Q: What surface does this nanobody cover on its target, a UPF0033 domain-containing protein from Sulfolobaceae?

Target: MKIVVDLIGLCCSVPQMIVYSKLKKMKDTDLLEIIVEKNSSQDRDVINVIQHFNVYVETEFLDDKVIYRVRKMT

Starting nanobody: QVQLQESGGGLVQAGGSLRLSCAASGRTFSLFRMGWFRKAPGKEREFVAAIRLGGGRTYYADSVKGRFAFSRDNAKNTVYLQMNSLKPEDTAVYYCVASDHLGRFGSFDDEYDYWGQGTQVTVSS

Modelled complex:
Amino acid sequence: MKIVVDLIGLCCSVPQMIVYSKLKKMKDTDLLEIIVEKNSSQDRDVINVIQHFNVYVETEFLDDKVIYRVRKMT
Amino acid sequence: QVQLQESGGGLVQAGGSLRLSCAASGRTFSLFRMGWFRKAPGKEREFVAAIRLGGGRTYYADSVKGRFAFSRDNAKNTVYLQMNSLKPEDTAVYYCVASDHLGRFGSFDDEYDYWGQGTQVTVSS
Repeated sequence: MKIVVDLIGLCCSVPQMIVYSKLKKMKDTDLLEIIVEKNSSQDRDVINVIQHFNVYVETEFLDDKVIYRVRKMT
Repeated sequence: QVQLQESGGGLVQAGGSLRLSCAASGRTFSLFRMGWFRKAPGKEREFVAAIRLGGGRTYYADSVKGRFAFSRDNAKNTVYLQMNSLKPEDTAVYYCVASDHLGRFGSFDDEYDYWGQGTQVTVSS
């Protein structure tokens, strides 16, 4: 299932807590699209969370955003 | 964007050792994998080694297993390739590589977004 996690405008520890929860509950057939403010603390924090999971990642850079498309390793 | 700078290449006799370094700068927090490829004259580019930056898992081409060791320092922006028991067939230009993506294997050159300029390693008999 495609799950969109739009974190734009969220602050503090909320983005990484949301991403951690979504990654923890992720099923084998899920695609997780995580949208962050480019080069923000949010961007850095989300990447750090993703690094702790066994997942495939595709990254798309836009002007003011980054999209991380995450799939579970099977 | 990421910039990669290799160092540590040179001339060495067979059986000798070299340590290659690769320093990454720029948007380095978004890198998932770093690695090394090499290009010898008249041959296709060849995978040498890679490291997954999260967790530090390393993997090697069969031709270098047991002789080469991949590591990183505390900053995680610099990686090293320790090359031991060098052979003439290890002679090549060695390229540091990095990726904003985390694909299935990491042994294919099209999986890497960023490439260094290369450093020459020459192993004489």

A: It covers a helix and the neighboring strands. The binder's CDR1 lies along the helix, from the target's D43 to Q51, while CDR3 runs beside the strand from Y56 to F61. CDR2 sits near the helix's end. Numbering is sequential along each chain, without an antibody scheme. All structures and binding outcomes here come from computation, not measurement.

Q: What does S30R do in the binder's CDR1?

A: It is predicted to leave binding about the same. Serine only grazes the target's I47 and Y68. Arginine forms a salt bridge with the target's D43, hydrogen-bonds to N39 and Y68, and packs against I47 and F61. However, the binder's R27 gives up its own contacts with D43 and F61, so the gain may be mostly a handover. The starting design remains the running best.

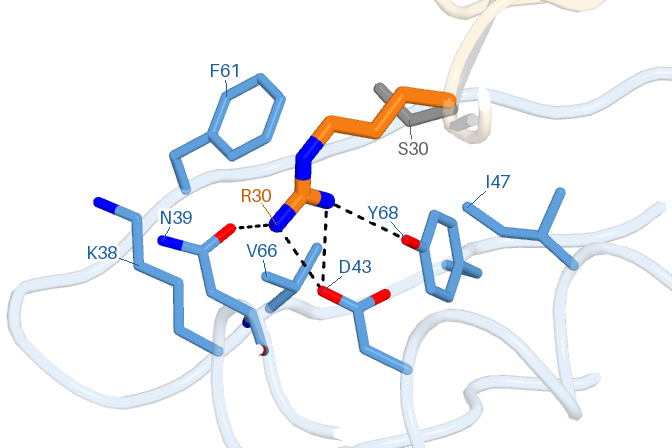
S30R near the target's N39, D43 and Y68, with the old side chain gray, the new one orange and target residues blue. These views use one predicted model apiece and draw its polar contacts as dashes; the text follows the consensus of the predictions, so the two can differ.

Q: And G103N, in CDR3?

A: This is predicted to be harmless, with no real gain, and is not kept. Glycine brushes the target's Y56; asparagine also comes near V57 and E58 but engages none of them firmly.

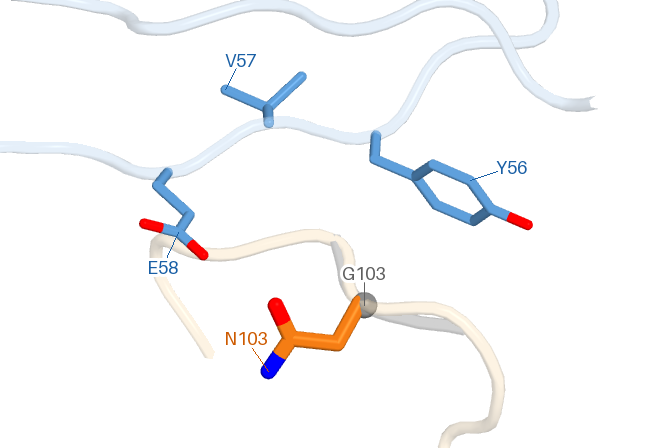
G103N beside the target's Y56, V57 and E58.

Q: How does R27L in CDR1 fare?

A: It is predicted to diminish binding. Arginine pairs with the target's D43, hydrogen-bonds to N39 and rests on F61. Leucine can supply neither polar interaction, which is the likely cost, though the variant cannot be placed reliably on the target.

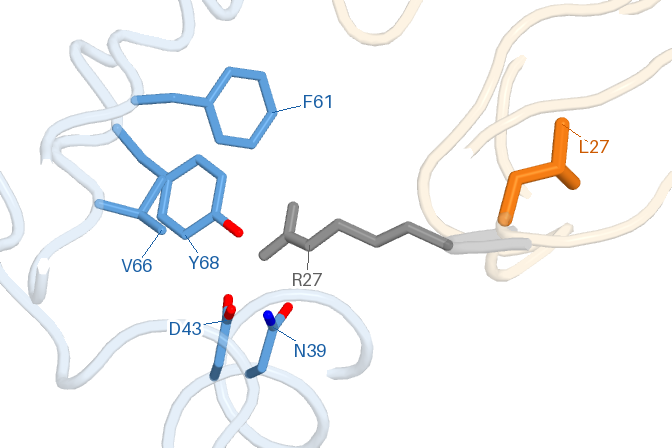
R27L laid onto the earlier design's pose, near the target's N39, D43 and F61.

Q: What about R104F, in CDR3?

A: The mutation is predicted to be harmful. Arginine lies against the target's Y56, and the variant's pose is uncertain. Arginine's flexibility or charge may suit this spot better than a rigid, nonpolar ring.

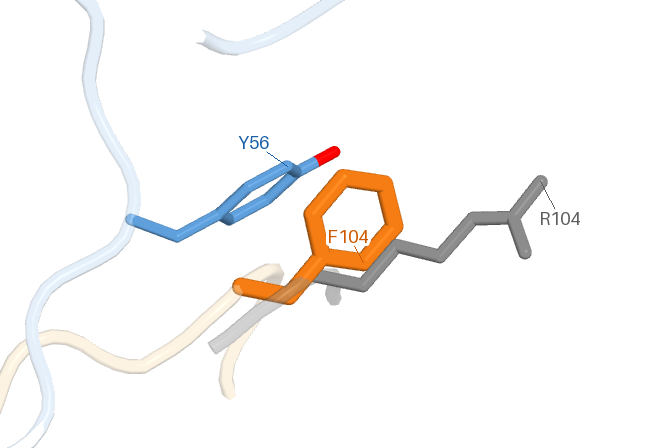
R104F laid onto the earlier design's pose, next to the target's Y56.

Q: What happens with F29Q/G54L, across CDR1 and CDR2?

A: Together they are predicted to diminish binding, and no dependable pose emerges. The binder's F29 packs against the target's D43 and R44, and the backbone of its G54 hydrogen-bonds to Q51. Losing the ring or crowding the glycine site could each be responsible.

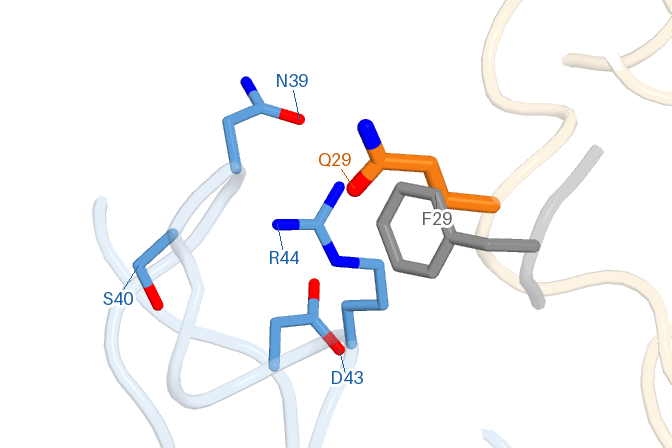
F29Q near the target's N39, S40, D43 and R44.

Q: And F32Y, in CDR1?

A: It is predicted to be harmful. Phenylalanine nestles among the target's I47, I50, Q51 and V57, a largely nonpolar patch between helix and strand. The variant's placement is unclear, but an added hydroxyl may lack room or a partner there.

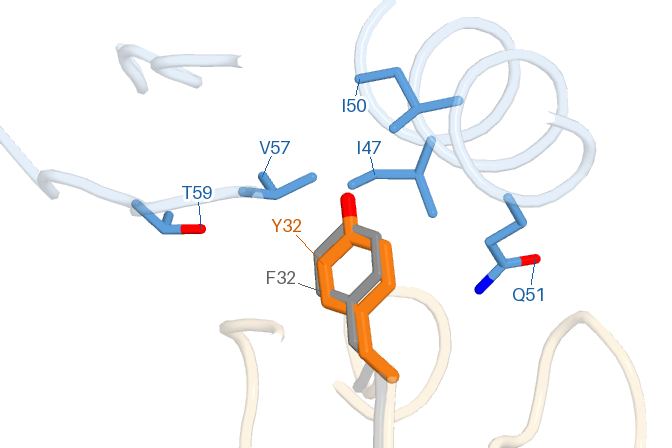
F32Y among the target's I47, I50, Q51 and V57.

Q: What does G103R do in CDR3?

A: It is predicted to boost binding. Where glycine hardly meets the target, arginine lies along the target's E58 and forms a salt bridge with it. Since asparagine made no difference, reach and positive charge probably explain the gain. This variant becomes the running best.

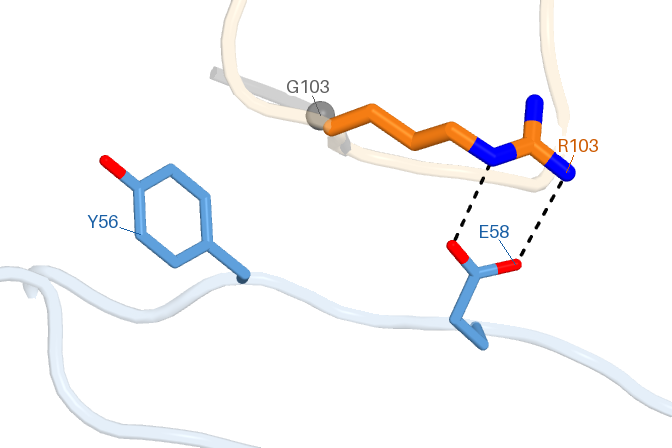
G103R with the target's Y56 and E58.

Q: On that background, what about F29W/S30R in CDR1?

A: The pair is predicted to be helpful. Tryptophan keeps phenylalanine's packing on the target's D43 and R44 and extends it to N39 and I47. The binder's R30 again takes over the D43 salt bridge from R27, hydrogen-bonds to the target's N39 and Y68, and packs against I47 and F61. S30R alone was neutral, but on a different background, so this comparison cannot divide the credit. The running best is now F29W/S30R/G103R.

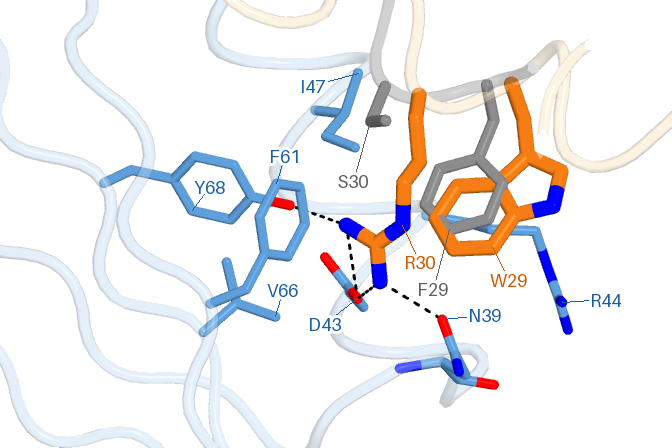
F29W/S30R with the target's N39, D43, R44, I47, F61 and Y68.

Q: How does F32K fare?

A: It is predicted to diminish binding sharply, leaving no trustworthy pose. Lysine would remove the ring and put a charge against the target's I47, I50 and V57. Taken with F32Y, this suggests that the patch favors a wholly nonpolar side chain.

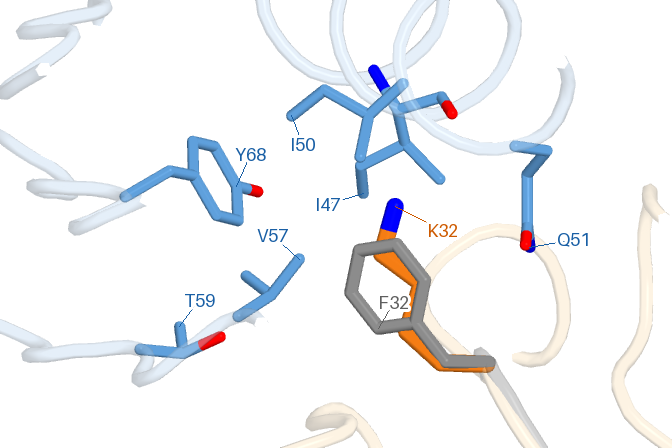
F32K laid onto the earlier design's pose, among the target's I47, I50, Q51 and V57.

Q: What about R30Y?

A: This one is predicted to be very harmful. Tyrosine hydrogen-bonds to the target's N39 and D43 and packs against I47, F61 and V66, but arginine's salt bridge and its bond to Y68 disappear. The binder's W29 also slips off the target's D43 and I47. Ring packing apparently cannot repay those losses.

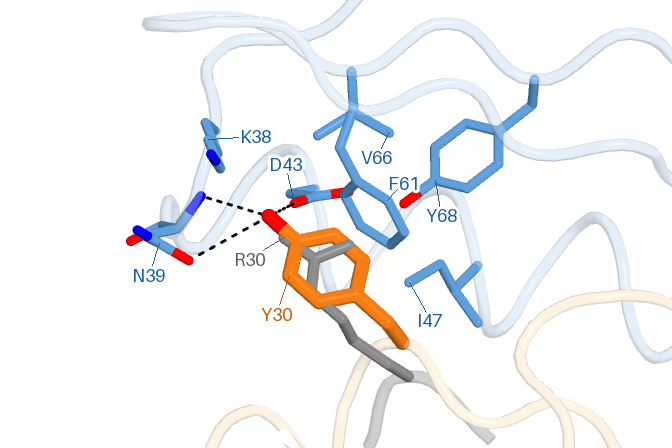
R30Y near the target's N39, D43, F61 and Y68.

Q: And R52Y/L53M, in CDR2?

A: They are predicted to be harmless, without improving on the running best. Tyrosine trades arginine's hydrogen bond to the backbone of the target's F53 for packing on M73. Methionine, like leucine, only skims the target's Q51, and the binder's L102 loses its packing on the target's V57. Neither mutation is kept.

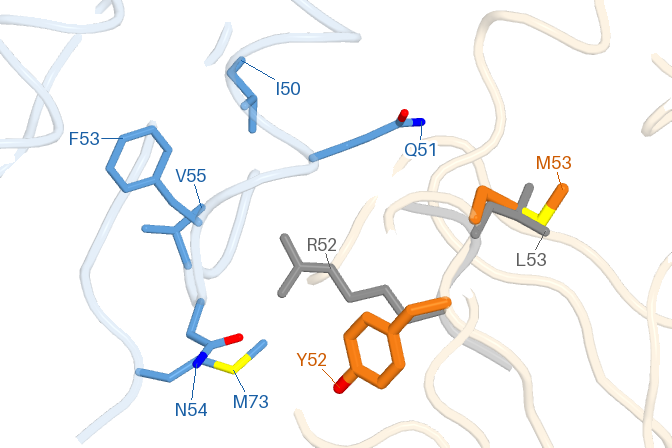
R52Y/L53M near the target's Q51, F53 and M73.

Q: What does R30K do?

A: It is predicted to diminish binding greatly. Lysine keeps the positive charge, yet merely grazes the target's I47, with none of arginine's bonds to N39, D43 or Y68. Charge alone seems insufficient: arginine's longer side chain ends in a flat group that can donate hydrogen bonds in several directions.

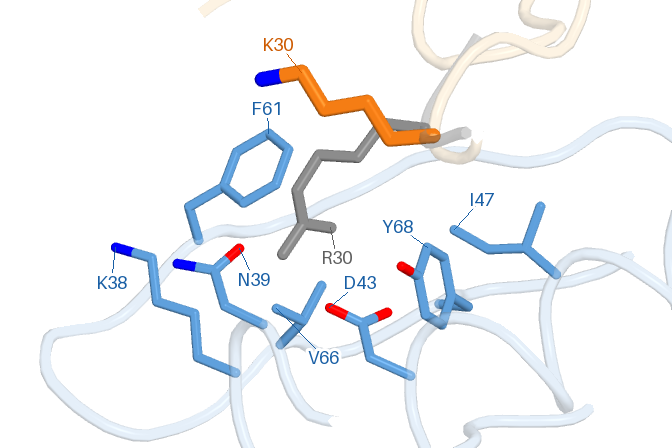
R30K with the target's N39, D43, I47 and Y68.

Q: And R30V?

A: Valine is predicted to be very harmful as well. The pose is unresolved, but a short, nonpolar side chain cannot replace arginine's bonds to the target's N39, D43 and Y68.

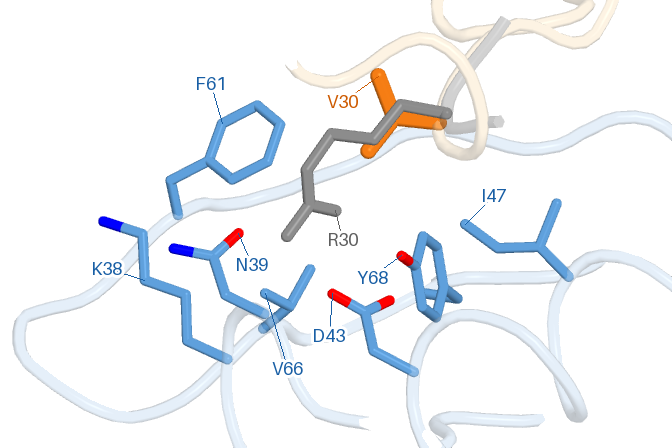
R30V near the target's N39, D43, I47 and Y68.

Q: What happens with W29E/R30W?

A: The combination is predicted to diminish binding steeply. Glutamate at 29 makes little contact where tryptophan covered the helix, and it brings a negative charge near the target's D43. Tryptophan at 30 packs broadly, including on the target's K38, F61 and V66, and hydrogen-bonds to D43 without a salt bridge. The binder's R27 also lets go of the target's N39. Either mutation could account for the decline.

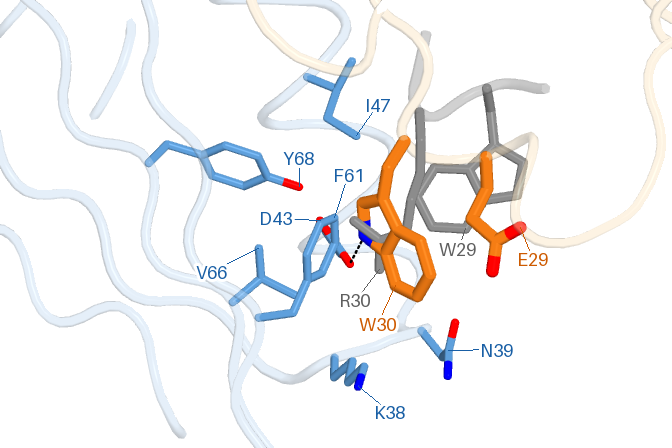
W29E/R30W near the target's K38, N39, D43, I47 and F61.

Q: How does R30H fare?

A: It is predicted to be strongly harmful. Histidine hydrogen-bonds to the target's D43 and packs against I47, F61 and Y68, but loses the salt bridge and the bonds to N39 and Y68. As with tyrosine, the binder's W29 loses packing. Its R27 also moves close to the target's K38, where like charges may repel.

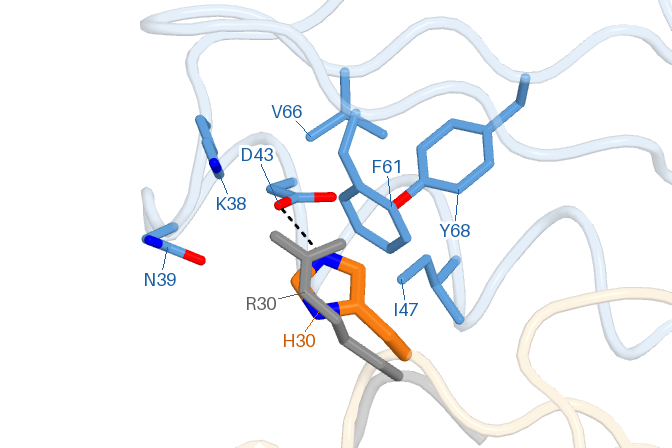
R30H with the target's K38, D43, I47, F61 and Y68.

Q: What about R52N, in CDR2?

A: It is predicted to boost binding. Asparagine gives up arginine's hydrogen bond to the backbone of the target's F53 and only brushes M73. In CDR3, the binder's L102 shifts from the target's Y56 to M73, and its R104 settles against Y56. A smaller residue may leave CDR3 more room, though the contacts do not clearly explain the gain. R52N joins the running best.

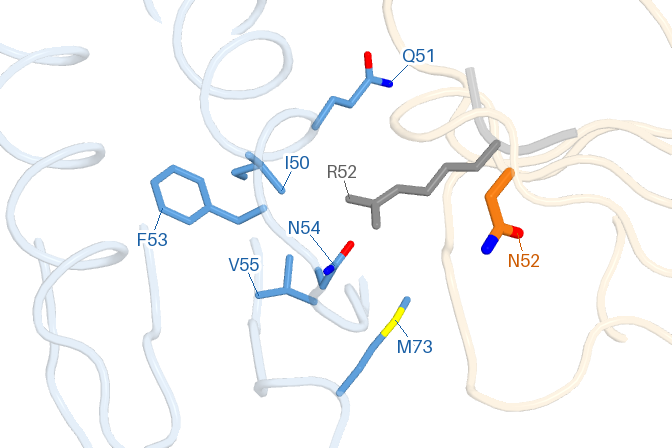
R52N near the target's F53, N54 and M73.

Q: What does R30N do on this background?

A: It is predicted to diminish binding heavily, and the variant has no reliable pose. Asparagine can form hydrogen bonds, but it is uncharged and probably too short to link the target's N39, D43 and Y68 as arginine does.

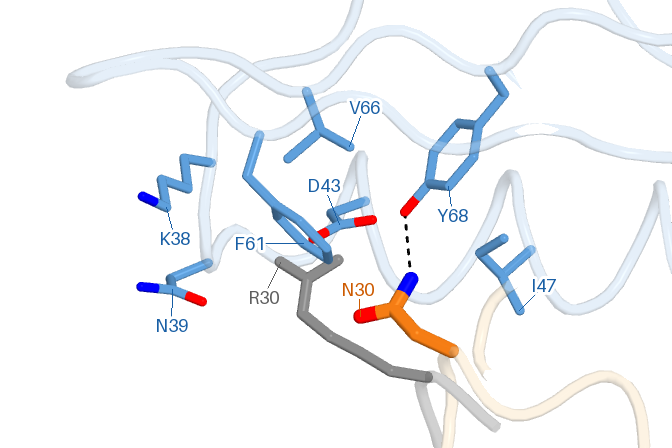
R30N near the target's N39, D43 and Y68.

Q: And R30D?

A: This too is predicted to be very harmful. Its placement is uncertain, but aspartate would replace the salt bridge with a negative charge facing the target's acidic D43.

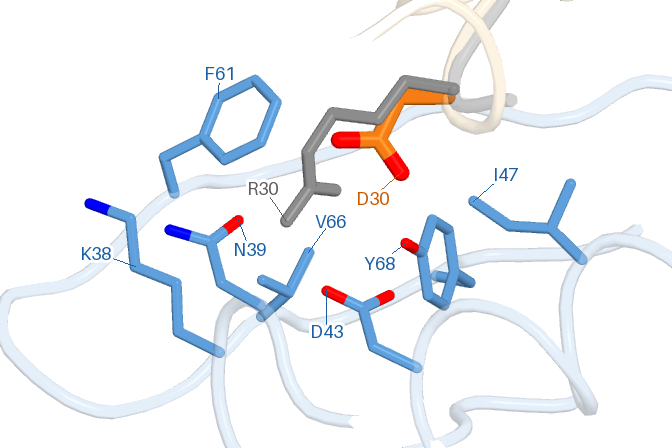
R30D laid onto the earlier design's pose, near the target's N39, D43 and Y68.

Q: What about W29F?

A: Restoring phenylalanine is predicted to diminish binding substantially. Both rings pack against the target's D43, R44 and I47, so the contacts do not explain the drop. Tryptophan's broader face may cover the helix better. This variant isolates position 29 and shows that tryptophan matters in this design, which fits S30R having gained nothing beside phenylalanine.

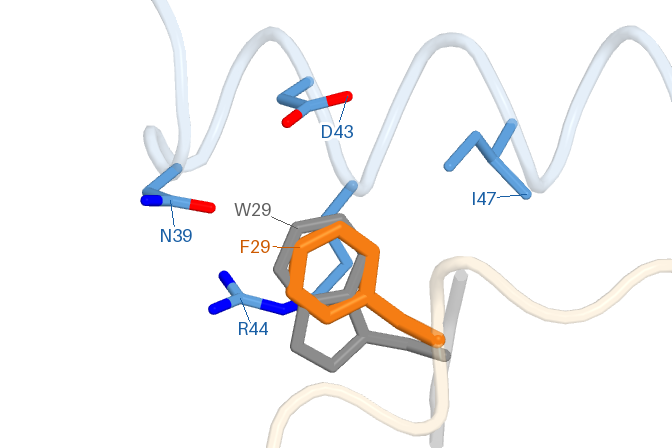
W29F against the target's N39, D43, R44 and I47.

Q: Which design is best overall?

A: The one carrying F29W/S30R/R52N/G103R. It is predicted to bind far better than the starting nanobody, with moderate confidence in the modelled interface.

Final nanobody: QVQLQESGGGLVQAGGSLRLSCAASGRTWRLFRMGWFRKAPGKEREFVAAINLGGGRTYYADSVKGRFAFSRDNAKNTVYLQMNSLKPEDTAVYYCVASDHLRRFGSFDDEYDYWGQGTQVTVSS

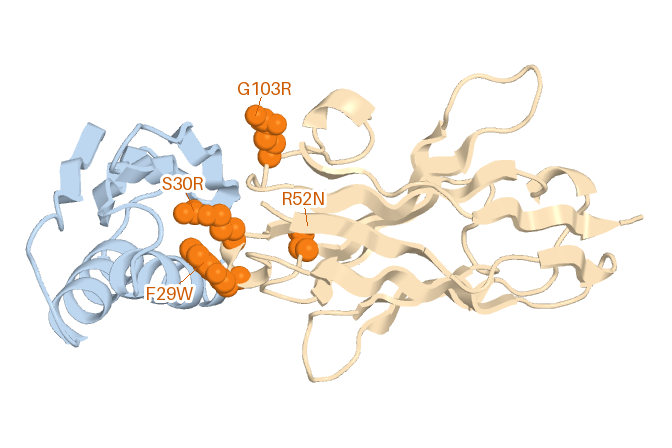
The final complex, with the target pale blue, the binder pale orange and the side chains that differ from the start as orange spheres.

Q: What does this target want from a binder?

A: The predictions favor a CDR1 that combines aromatic packing with well-placed arginines. Binder position 29 prefers tryptophan against the target's D43, R44 and I47. Beside it, position 30 prefers arginine, linking the target's N39, D43 and Y68. Position 32 favors phenylalanine on the patch around the target's I47, I50 and V57. Arginine at 27, which bonds to the target's N39, is worth keeping, although it was tested only in the starting design.

In CDR3, the predictions favor arginine at 103 to pair with the target's E58, and arginine over phenylalanine at 104 against Y56. The binder's D100, H101 and L102 hydrogen-bond along the target's strand at T59 and V57, but were never varied. CDR2 seems more tolerant at 52 and 53, with asparagine preferred at 52.

The predictions argue against polar or charged groups at 32, leucine at 27 and a smaller ring at 29. Once arginine and tryptophan are in place, they also argue against replacing the arginine at 30, even with lysine.